The target was the Activator of Hsp90 ATPase homologue 1/2-like C-terminal domain-containing protein from Actinomycetes.

Target sequence: MGHEFELTDVAEAGATPEQVWEAIATGPGVDSWFMGRTEVEGGTGGTIRGAFGAYRPEYRIHEWEPAEKLAYASETAPDGRRIAYEFLIEGRAGGSTVIRCVTSGFLPGDDWEDEFEAMTAGGAMFFRTLVEYVTHFAERVAVPVTAFGPPVGDWAEAWVRLGHALGLRTRPAEGDRVRVGHAGRAPRDGVVYAVNDQTAGVRTADAMYRFLRGFHGPMVASHHVFTPGADAEAEEQSWGEWLNRVFG

Starting nanobody, numbered sequentially: QVQLQESGGGLVQPGGSLRLSCAASGFTFPPDEMSWVRQAPGEGREWVSRIDTVTDAPYYADSVKGRFTIARDNVKNTLYLLMDSLKSDDTAVYYCARFTFGDTFFFMKTYWGQGTQVTVSS

Predicted complex (target, then binder):
Amino acid sequence: MGHEFELTDVAEAGATPEQVWEAIATGPGVDSWFMGRTEVEGGTGGTIRGAFGAYRPEYRIHEWEPAEKLAYASETAPDGRRIAYEFLIEGRAGGSTVIRCVTSGFLPGDDWEDEFEAMTAGGAMFFRTLVEYVTHFAERVAVPVTAFGPPVGDWAEAWVRLGHALGLRTRPAEGDRVRVGHAGRAPRDGVVYAVNDQTAGVRTADAMYRFLRGFHGPMVASHHVFTPGADAEAEEQSWGEWLNRVFG
Amino acid sequence: QVQLQESGGGLVQPGGSLRLSCAASGFTFPPDEMSWVRQAPGEGREWVSRIDTVTDAPYYADSVKGRFTIARDNVKNTLYLLMDSLKSDDTAVYYCARFTFGDTFFFMKTYWGQGTQVTVSS
Repeated sequence: MGHEFELTDVAEAGATPEQVWEAIATGPGVDSWFMGRTEVEGGTGGTIRGAFGAYRPEYRIHEWEPAEKLAYASETAPDGRRIAYEFLIEGRAGGSTVIRCVTSGFLPGDDWEDEFEAMTAGGAMFFRTLVEYVTHFAERVAVPVTAFGPPVGDWAEAWVRLGHALGLRTRPAEGDRVRVGHAGRAPRDGVVYAVNDQTAGVRTADAMYRFLRGFHGPMVASHHVFTPGADAEAEEQSWGEWLNRVFG
Repeated sequence: QVQLQESGGGLVQPGGSLRLSCAASGFTFPPDEMSWVRQAPGEGREWVSRIDTVTDAPYYADSVKGRFTIARDNVKNTLYLLMDSLKSDDTAVYYCARFTFGDTFFFMKTYWGQGTQVTVSS
């Protein structure tokens, strides 16, 4: 069984339309807020290729209107799976920009409801992360970092443990001020910029951190490090050990 | 159907060695990561070691680094954990796991074995 879907995210960002365009329409831009690595061969008829672990999605660009509109979609897989993305960028008087992202397609399989729920929560978090990126880190390029913790049996408790690890008395809530320390490094001040049922996002002066509920599995760290010279493998090892200590 | 079956556990004296195996069958897509996770009685689960299945880079928890070695055999579709210098603190059920992000970014499919008991006692 499967399900057709459509999800819409809209926000106003304190960035120019051109800064938003660079964030969504270039490989280094997408790498700075989204999961994994992305290559963009720009222009209508061009290609967007993602790489996240073994996952290698490929999309064809259908609309390429710099600083205004980007639309791209996958081929339909033999099982009917297809995913399409549409971004609309609209500048406002006063220098801000409205960003609209529509995600649509078909999710095959009997577990489509769980996948749709994860896509909805994760998609919302990363859309909010795009807004954080263009607002606070525009024109900088991050090293994306992914790390996996041990399996979680009790998510309510896990979120409280995350809060404690961040210097809070309870689970993170939007606006909370936190301190983030890992791998023997000095703690850094941060703020929780978004939460939902499956995710929590933290921004510091030189990084954005997302903690994602894994389906039937671990807490996942999906981070973006803007520190010059950051080593992705070292960061991944460090965050894996951090996750093991906090959730093990 | 994806199936993972661990074997190789048992009773061993401190300082001893064991080799755990995880035979995998029935999956239709490559995993992003294969891991060993353990759970001692009355404790939470702890990842022990993982291997990036694209780069073959191994990773180890600090508690086992230098004593345990993760390896895989792609021909046999089998993951191994070589455990040396075993301590009583290593007593646990050891689980093999495979993680993959299917065809979307936010949905991780996780597959677990049934576990194999390792007991380290004098």

Nothing was measured in an assay; all structures and effects on binding were computed predictions.

The edit p.Asp32Tyr probably impaired binding, according to the prediction. Binder Asp32, in CDR1, had rested against target Gly53 and Ala54 and hydrogen-bonded to the Ala54 backbone. The variant could not be placed reliably, so its contacts offered no explanation.

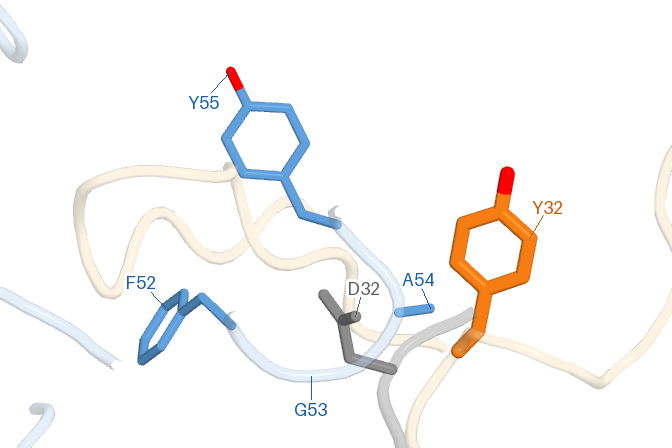
p.Asp32Tyr overlaid on the earlier pose, with the old side chain gray, the new one orange and target Phe52, Gly53, Ala54 and Tyr55 blue. Each close-up shows one of several predicted models, with close polar atoms joined by dashes; some don't hold up in repeat predictions, and the text doesn't count them.

After p.Phe106Ile/p.Lys109His in CDR3, the predicted affinity was lower. Binder Phe106 had occupied a hydrophobic pocket formed by target Phe34, Met35, Met119, Gly122, Gly123 and Phe126, whereas isoleucine reached only Gly122. Histidine replaced the lysine's salt bridge to target Asp111 with a hydrogen bond. Either loss could have mattered.

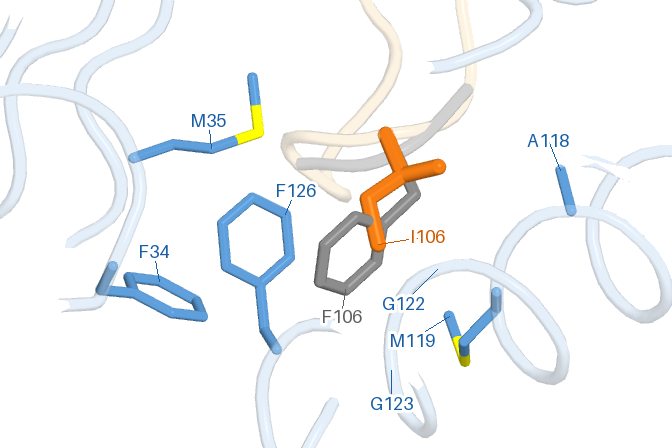
p.Phe106Ile among target Phe34, Met35, Met119, Gly122 and Phe126.

With p.Phe105Val/p.Phe106Leu in place, modelled binding stayed about level, and the starting design was retained. Valine kept target Phe34, Met35, Phe52 and Tyr55 but lost Pro57, while leucine still reached Met119, Gly122 and Phe126. Smaller hydrophobic side chains apparently sufficed in this combination, although binder Thr104 lost its hydrogen bond to target Glu115.

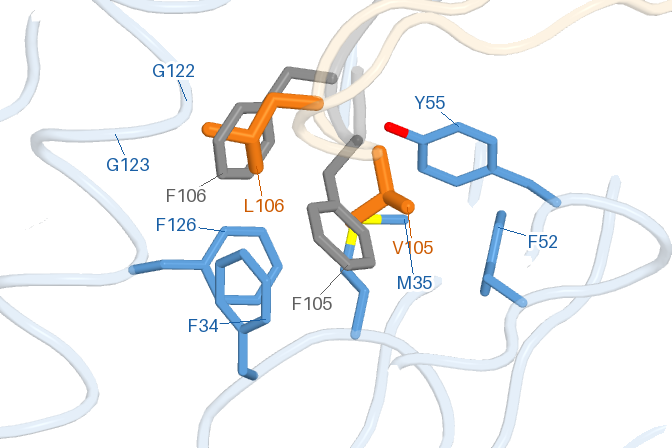
p.Phe105Val/p.Phe106Leu with target Phe34, Met35, Phe52, Tyr55 and Phe126.

The variant assessed next was p.Tyr59Gln, whose predicted binding was weaker than that of the best design so far. The CDR2 tyrosine had lain against target Gln237, but glutamine found no lasting partner, and binder Asp32 lost its hydrogen bond. A flexible amide may have replaced the ring's packing surface poorly.

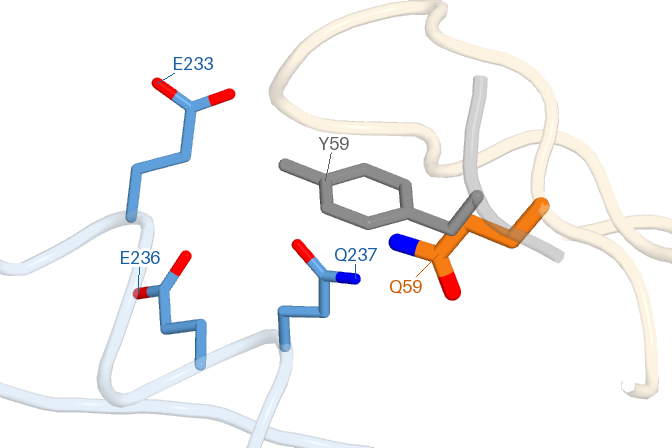
p.Tyr59Gln beside target Glu233, Glu236 and Gln237.

The expectation from modelling was that p.Tyr59Trp weakened binding. No dependable pose emerged, leaving the fate of the contact with target Gln237 unknown. Aromatic character alone seemed insufficient to replace tyrosine.

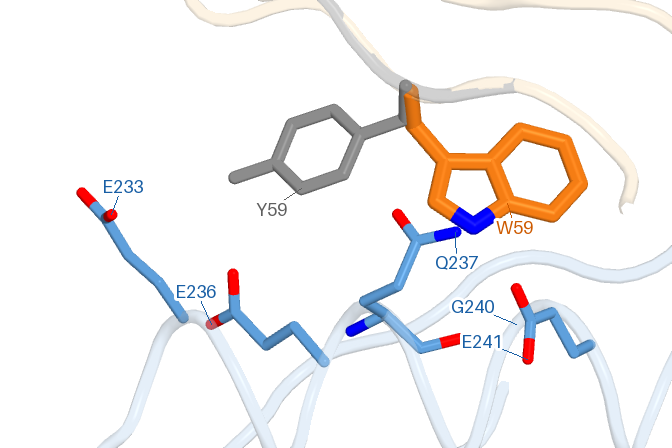
p.Tyr59Trp overlaid on the earlier pose, near target Glu236, Gln237, Gly240 and Glu241.

The CDR3 pair p.Thr100Gly/p.Phe107Ile probably improved binding, as modelled, and was carried forward. Binder position 100 had no stable contact before or after. Isoleucine kept target Glu115, Ala118 and Phe215 but gave up Asp111 and Asp114. The binder also shifted, bringing its Asp32, Ser35 and Trp47 against target Phe148, Pro151 and Gly248, respectively. Glycine may have allowed a different loop conformation, but neither edit was tested alone.

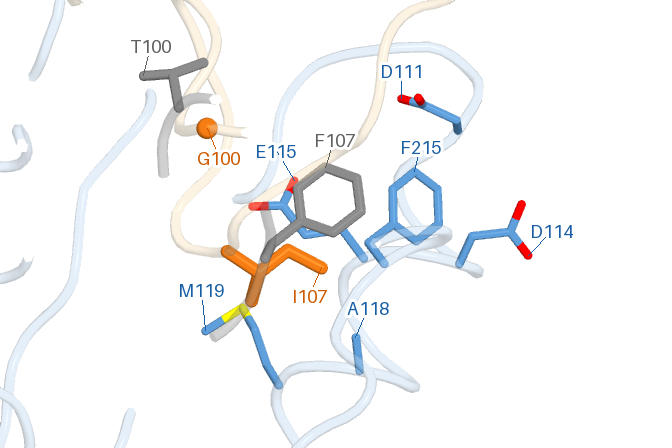
p.Thr100Gly/p.Phe107Ile with target Asp111, Asp114, Glu115, Ala118 and Phe215.

After p.Asp32Leu/p.Phe105Ile, the computed affinity was about the same, and neither edit was kept. Leucine lost the aspartate's hydrogen bond to target Ala54 but lay against Phe52 and Phe148. Binder Phe105, which in the shifted pose touched target Arg81, gave way to an isoleucine touching Tyr55. New hydrophobic contacts may have offset the lost bond.

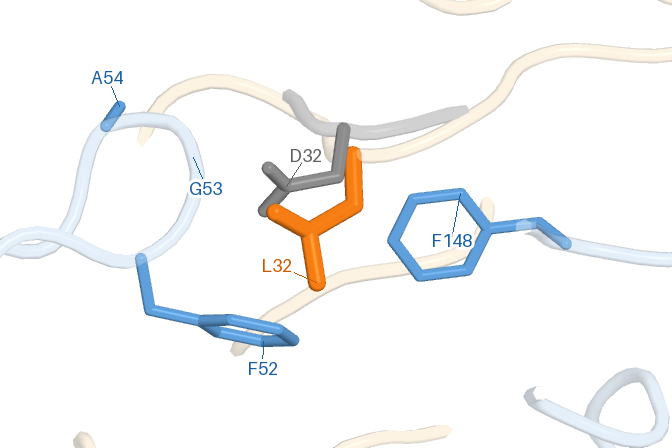
p.Asp32Leu beside target Phe52, Gly53, Ala54 and Phe148.

With p.Phe105Pro/p.Phe106Trp in place, predicted binding rose, and this variant became the best design so far. In the shifted pose, binder Phe106 had lain largely outside its original pocket, against target Arg81, Arg82, Ile83, Leu107 and Met119. Tryptophan occupied the pocket again, contacting Met35, Ala118, Met119, Gly122, Gly123 and Phe126, while proline met target Met35, Phe52 and Tyr55 instead of Arg81. Proline's restricted backbone may have helped seat the neighbouring ring, although the contributions were not separated.

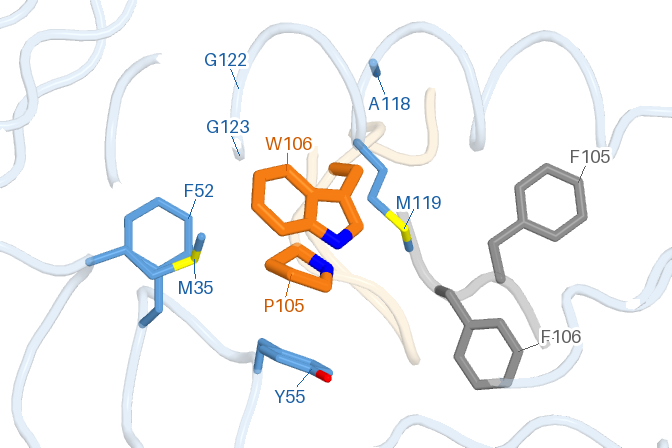
p.Phe105Pro/p.Phe106Trp, with the old binder overlaid on the new pose, near target Met35, Phe52, Tyr55 and Met119.

The reversion p.Ile107Phe was assessed next; its predicted binding was stronger than that of the best design so far, and it was kept. Both side chains contacted target Asp114, Glu115 and Phe215, so the partners alone did not explain the gain. The broader ring may have covered them more fully. This suggested that the earlier paired gain owed more to binder Gly100, although the loop had since changed.

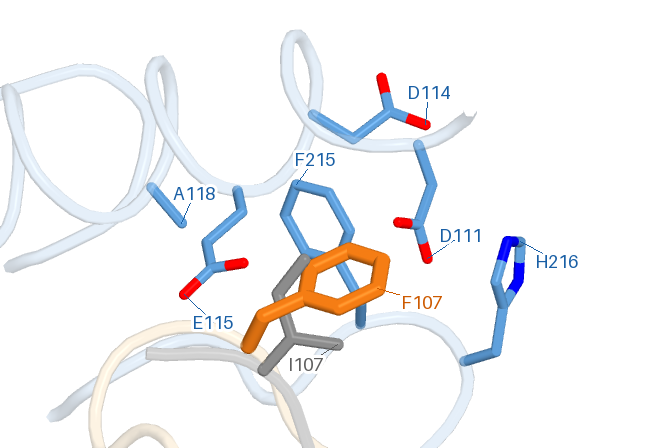
p.Ile107Phe among target Asp114, Glu115, Ala118 and Phe215.

Modelling suggested that p.Trp106Phe strengthened binding, and this reversion was also carried forward. Phenylalanine retained all of tryptophan's partners and added target Phe34, while binder Phe107 gained target Ala118. The smaller ring plausibly fitted the pocket better, lying close to the helix where target Gly122 and Gly123 left room.

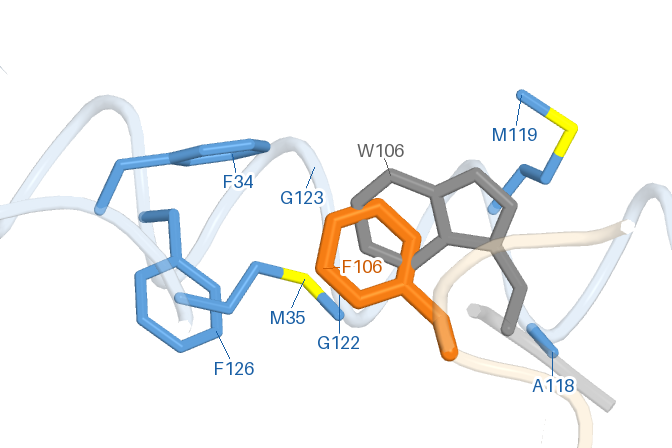
p.Trp106Phe among target Phe34, Met35, Met119, Gly122, Gly123 and Phe126.

The pair p.Pro30Trp/p.Phe107Ala probably impaired binding, by a large predicted margin. In CDR1, tryptophan touched only target Ala54, as proline had. Alanine kept target Glu115 but lost Asp111, Asp114, Ala118 and Phe215, and the salt bridge from binder Asp103 to target Arg81 disappeared. Removal of the phenyl ring seemed the likelier cause, though tryptophan could have contributed.

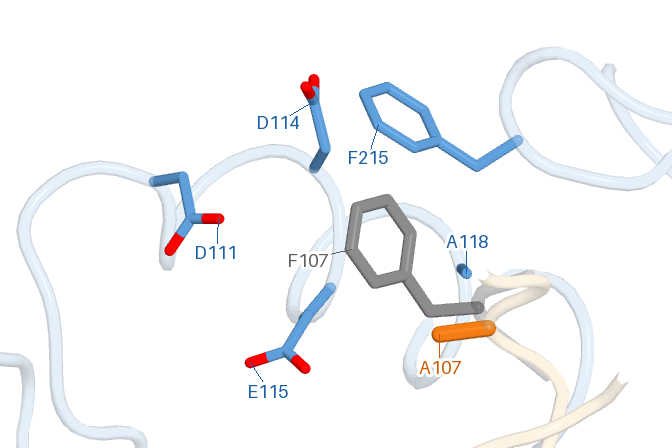
p.Phe107Ala with target Asp111, Asp114, Glu115, Ala118 and Phe215.

After p.Asp32Ala/p.Phe99Leu, the predicted affinity was much lower. Alanine only grazed target Ala54, losing the backbone hydrogen bond and the contacts with Gly53 and Phe148. In CDR3, Phe99 had spanned target Pro151, Gly217 and Pro218, whereas leucine reached only Pro218. Aromatic faces pack well against proline rings, so both edits plausibly carried a cost.

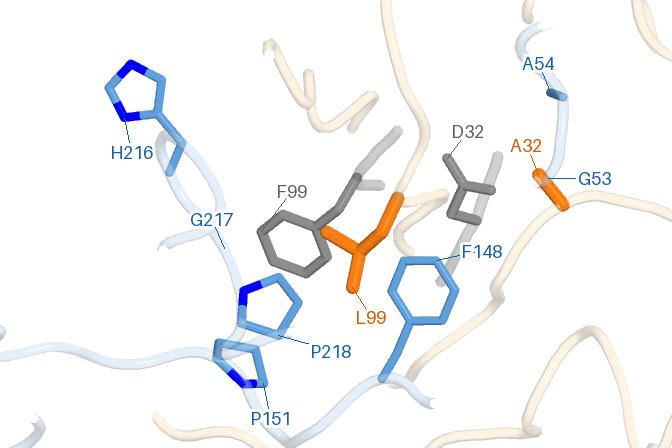
p.Asp32Ala/p.Phe99Leu with target Gly53, Ala54, Phe148, Pro151 and Pro218.

With p.Phe107Asp in place, modelled binding fell sharply. Of the ring's partners, aspartate retained only target Glu115, now with like charges close together. Lost packing and repulsion from this acidic patch were both likely causes, in keeping with the advantage of phenylalanine over isoleucine here.

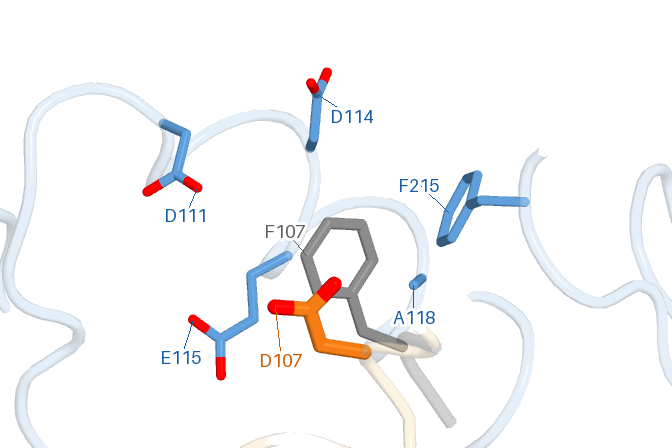
p.Phe107Asp beside target Asp111, Asp114, Glu115 and Phe215.

The next variant assessed, p.Thr104Arg/p.Met108Phe in CDR3, had far weaker predicted binding than the best design so far. Threonine had hydrogen-bonded to target Glu115; arginine formed salt bridges with Asp111 and Glu115 but approached the positive Arg81. Methionine had touched target Phe148, Gly214 and Pro218; phenylalanine lay against Leu212, Arg213, Gly214 and Val220, with a backbone hydrogen bond to Phe215. Binder Phe99, Phe101 and Thr110 lost target Pro151, Val220 and His216, respectively. Repulsion or added bulk may have outweighed the new interactions.

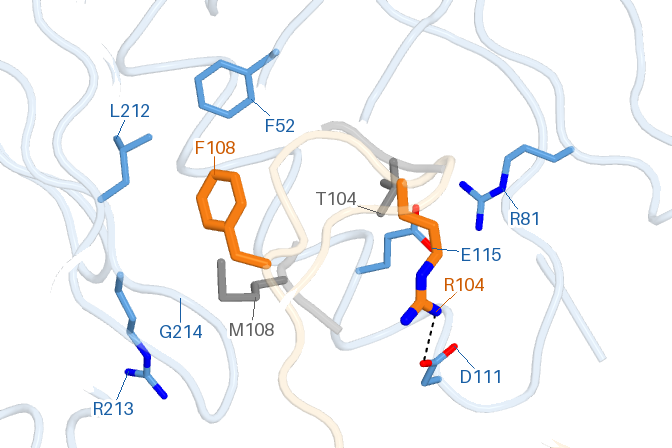
p.Thr104Arg/p.Met108Phe with target Arg81, Asp111, Glu115, Leu212, Arg213 and Gly214.

The prediction was that p.Pro30Ile/p.Glu33Tyr, in CDR1, greatly weakened binding. Isoleucine made only glancing contact with target Ala54, where proline had rested. Glutamate had skimmed target Phe148 to Pro151 and Pro218, whereas tyrosine settled against Phe148 and Pro218 and hydrogen-bonded to the Gly149 backbone. These contacts did not explain so large a loss; proline may have been supporting the loop's shape.

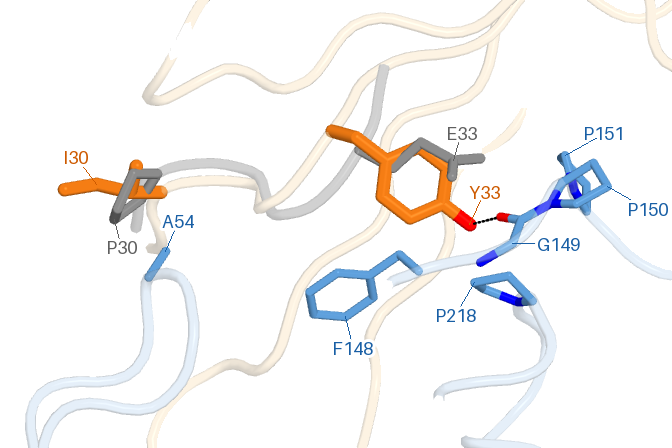
p.Pro30Ile/p.Glu33Tyr with target Ala54, Phe148, Gly149 and Pro218.

The edit p.Lys109Met probably impaired binding, as computed. It removed a positive charge near target Arg81, but methionine made no persistent contact, and binder Asp103 lost its salt bridge to that arginine. Lysine may have helped position Asp103 or complemented the nearby acidic surface.

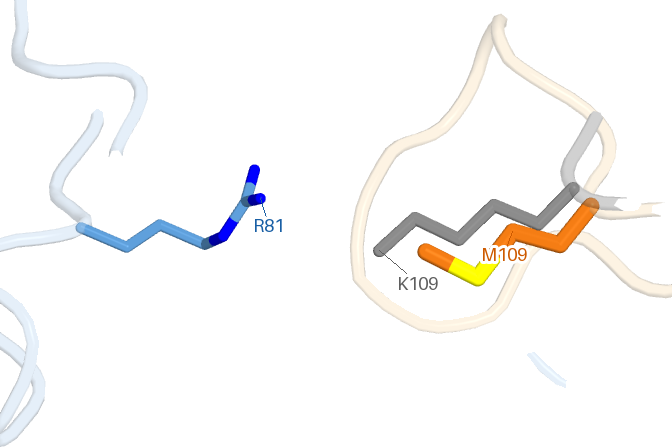
p.Lys109Met beside target Arg81.

The best design overall was the variant obtained with p.Trp106Phe. After both reversions, it differed from the start only by p.Thr100Gly/p.Phe105Pro, yet its predicted binding was far stronger, and its interface was modelled with confidence.

Final sequence: QVQLQESGGGLVQPGGSLRLSCAASGFTFPPDEMSWVRQAPGEGREWVSRIDTVTDAPYYADSVKGRFTIARDNVKNTLYLLMDSLKSDDTAVYYCARFGFGDTPFFMKTYWGQGTQVTVSS

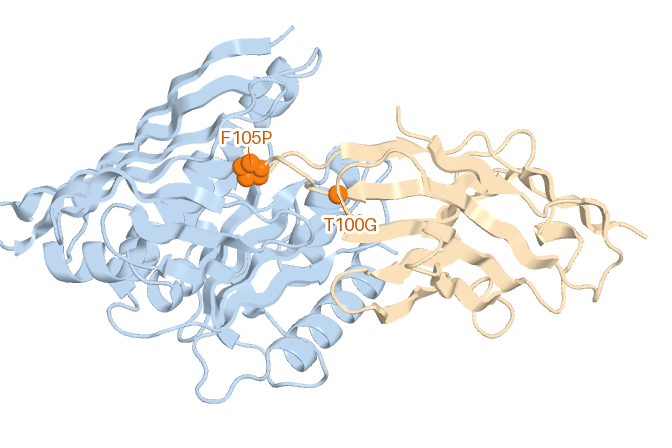
The final complex, with the target pale blue, the binder pale orange and the side chains that differ from the start as orange spheres.

The predictions favored an interface carried mainly by hydrophobic CDR3 residues. Binder Phe106 filled the pocket between target Phe34, Met35 and the helix from Ala118 to Phe126; it outperformed tryptophan, although leucine was tolerated in an early pair. Binder Phe107 covered target Glu115, Ala118 and Phe215 and outperformed isoleucine and aspartate. Gly100 and Pro105 were favored together, perhaps because they shaped the loop presenting those rings.

Around this core, the favored binder kept Phe99, Phe101 and Met108 against the nonpolar surface around target Phe148 and Pro218, and Tyr59 against the helix bearing target Gly240. Short polar side chains supplied specific links: binder Asp32 to the target Ala54 backbone, Asp103 to target Arg81, and Thr104 to target Glu115.

The predictions disfavored negative charge at binder position 107, tyrosine at 32, glutamine or tryptophan at 59, and methionine in place of Lys109. Replacements of binder Pro30, Glu33, Phe99, Thr104 and Met108 also fared badly, but were tested only in pairs. Extra bulk, salt bridges or hydrogen bonds did not by themselves ensure better predicted binding.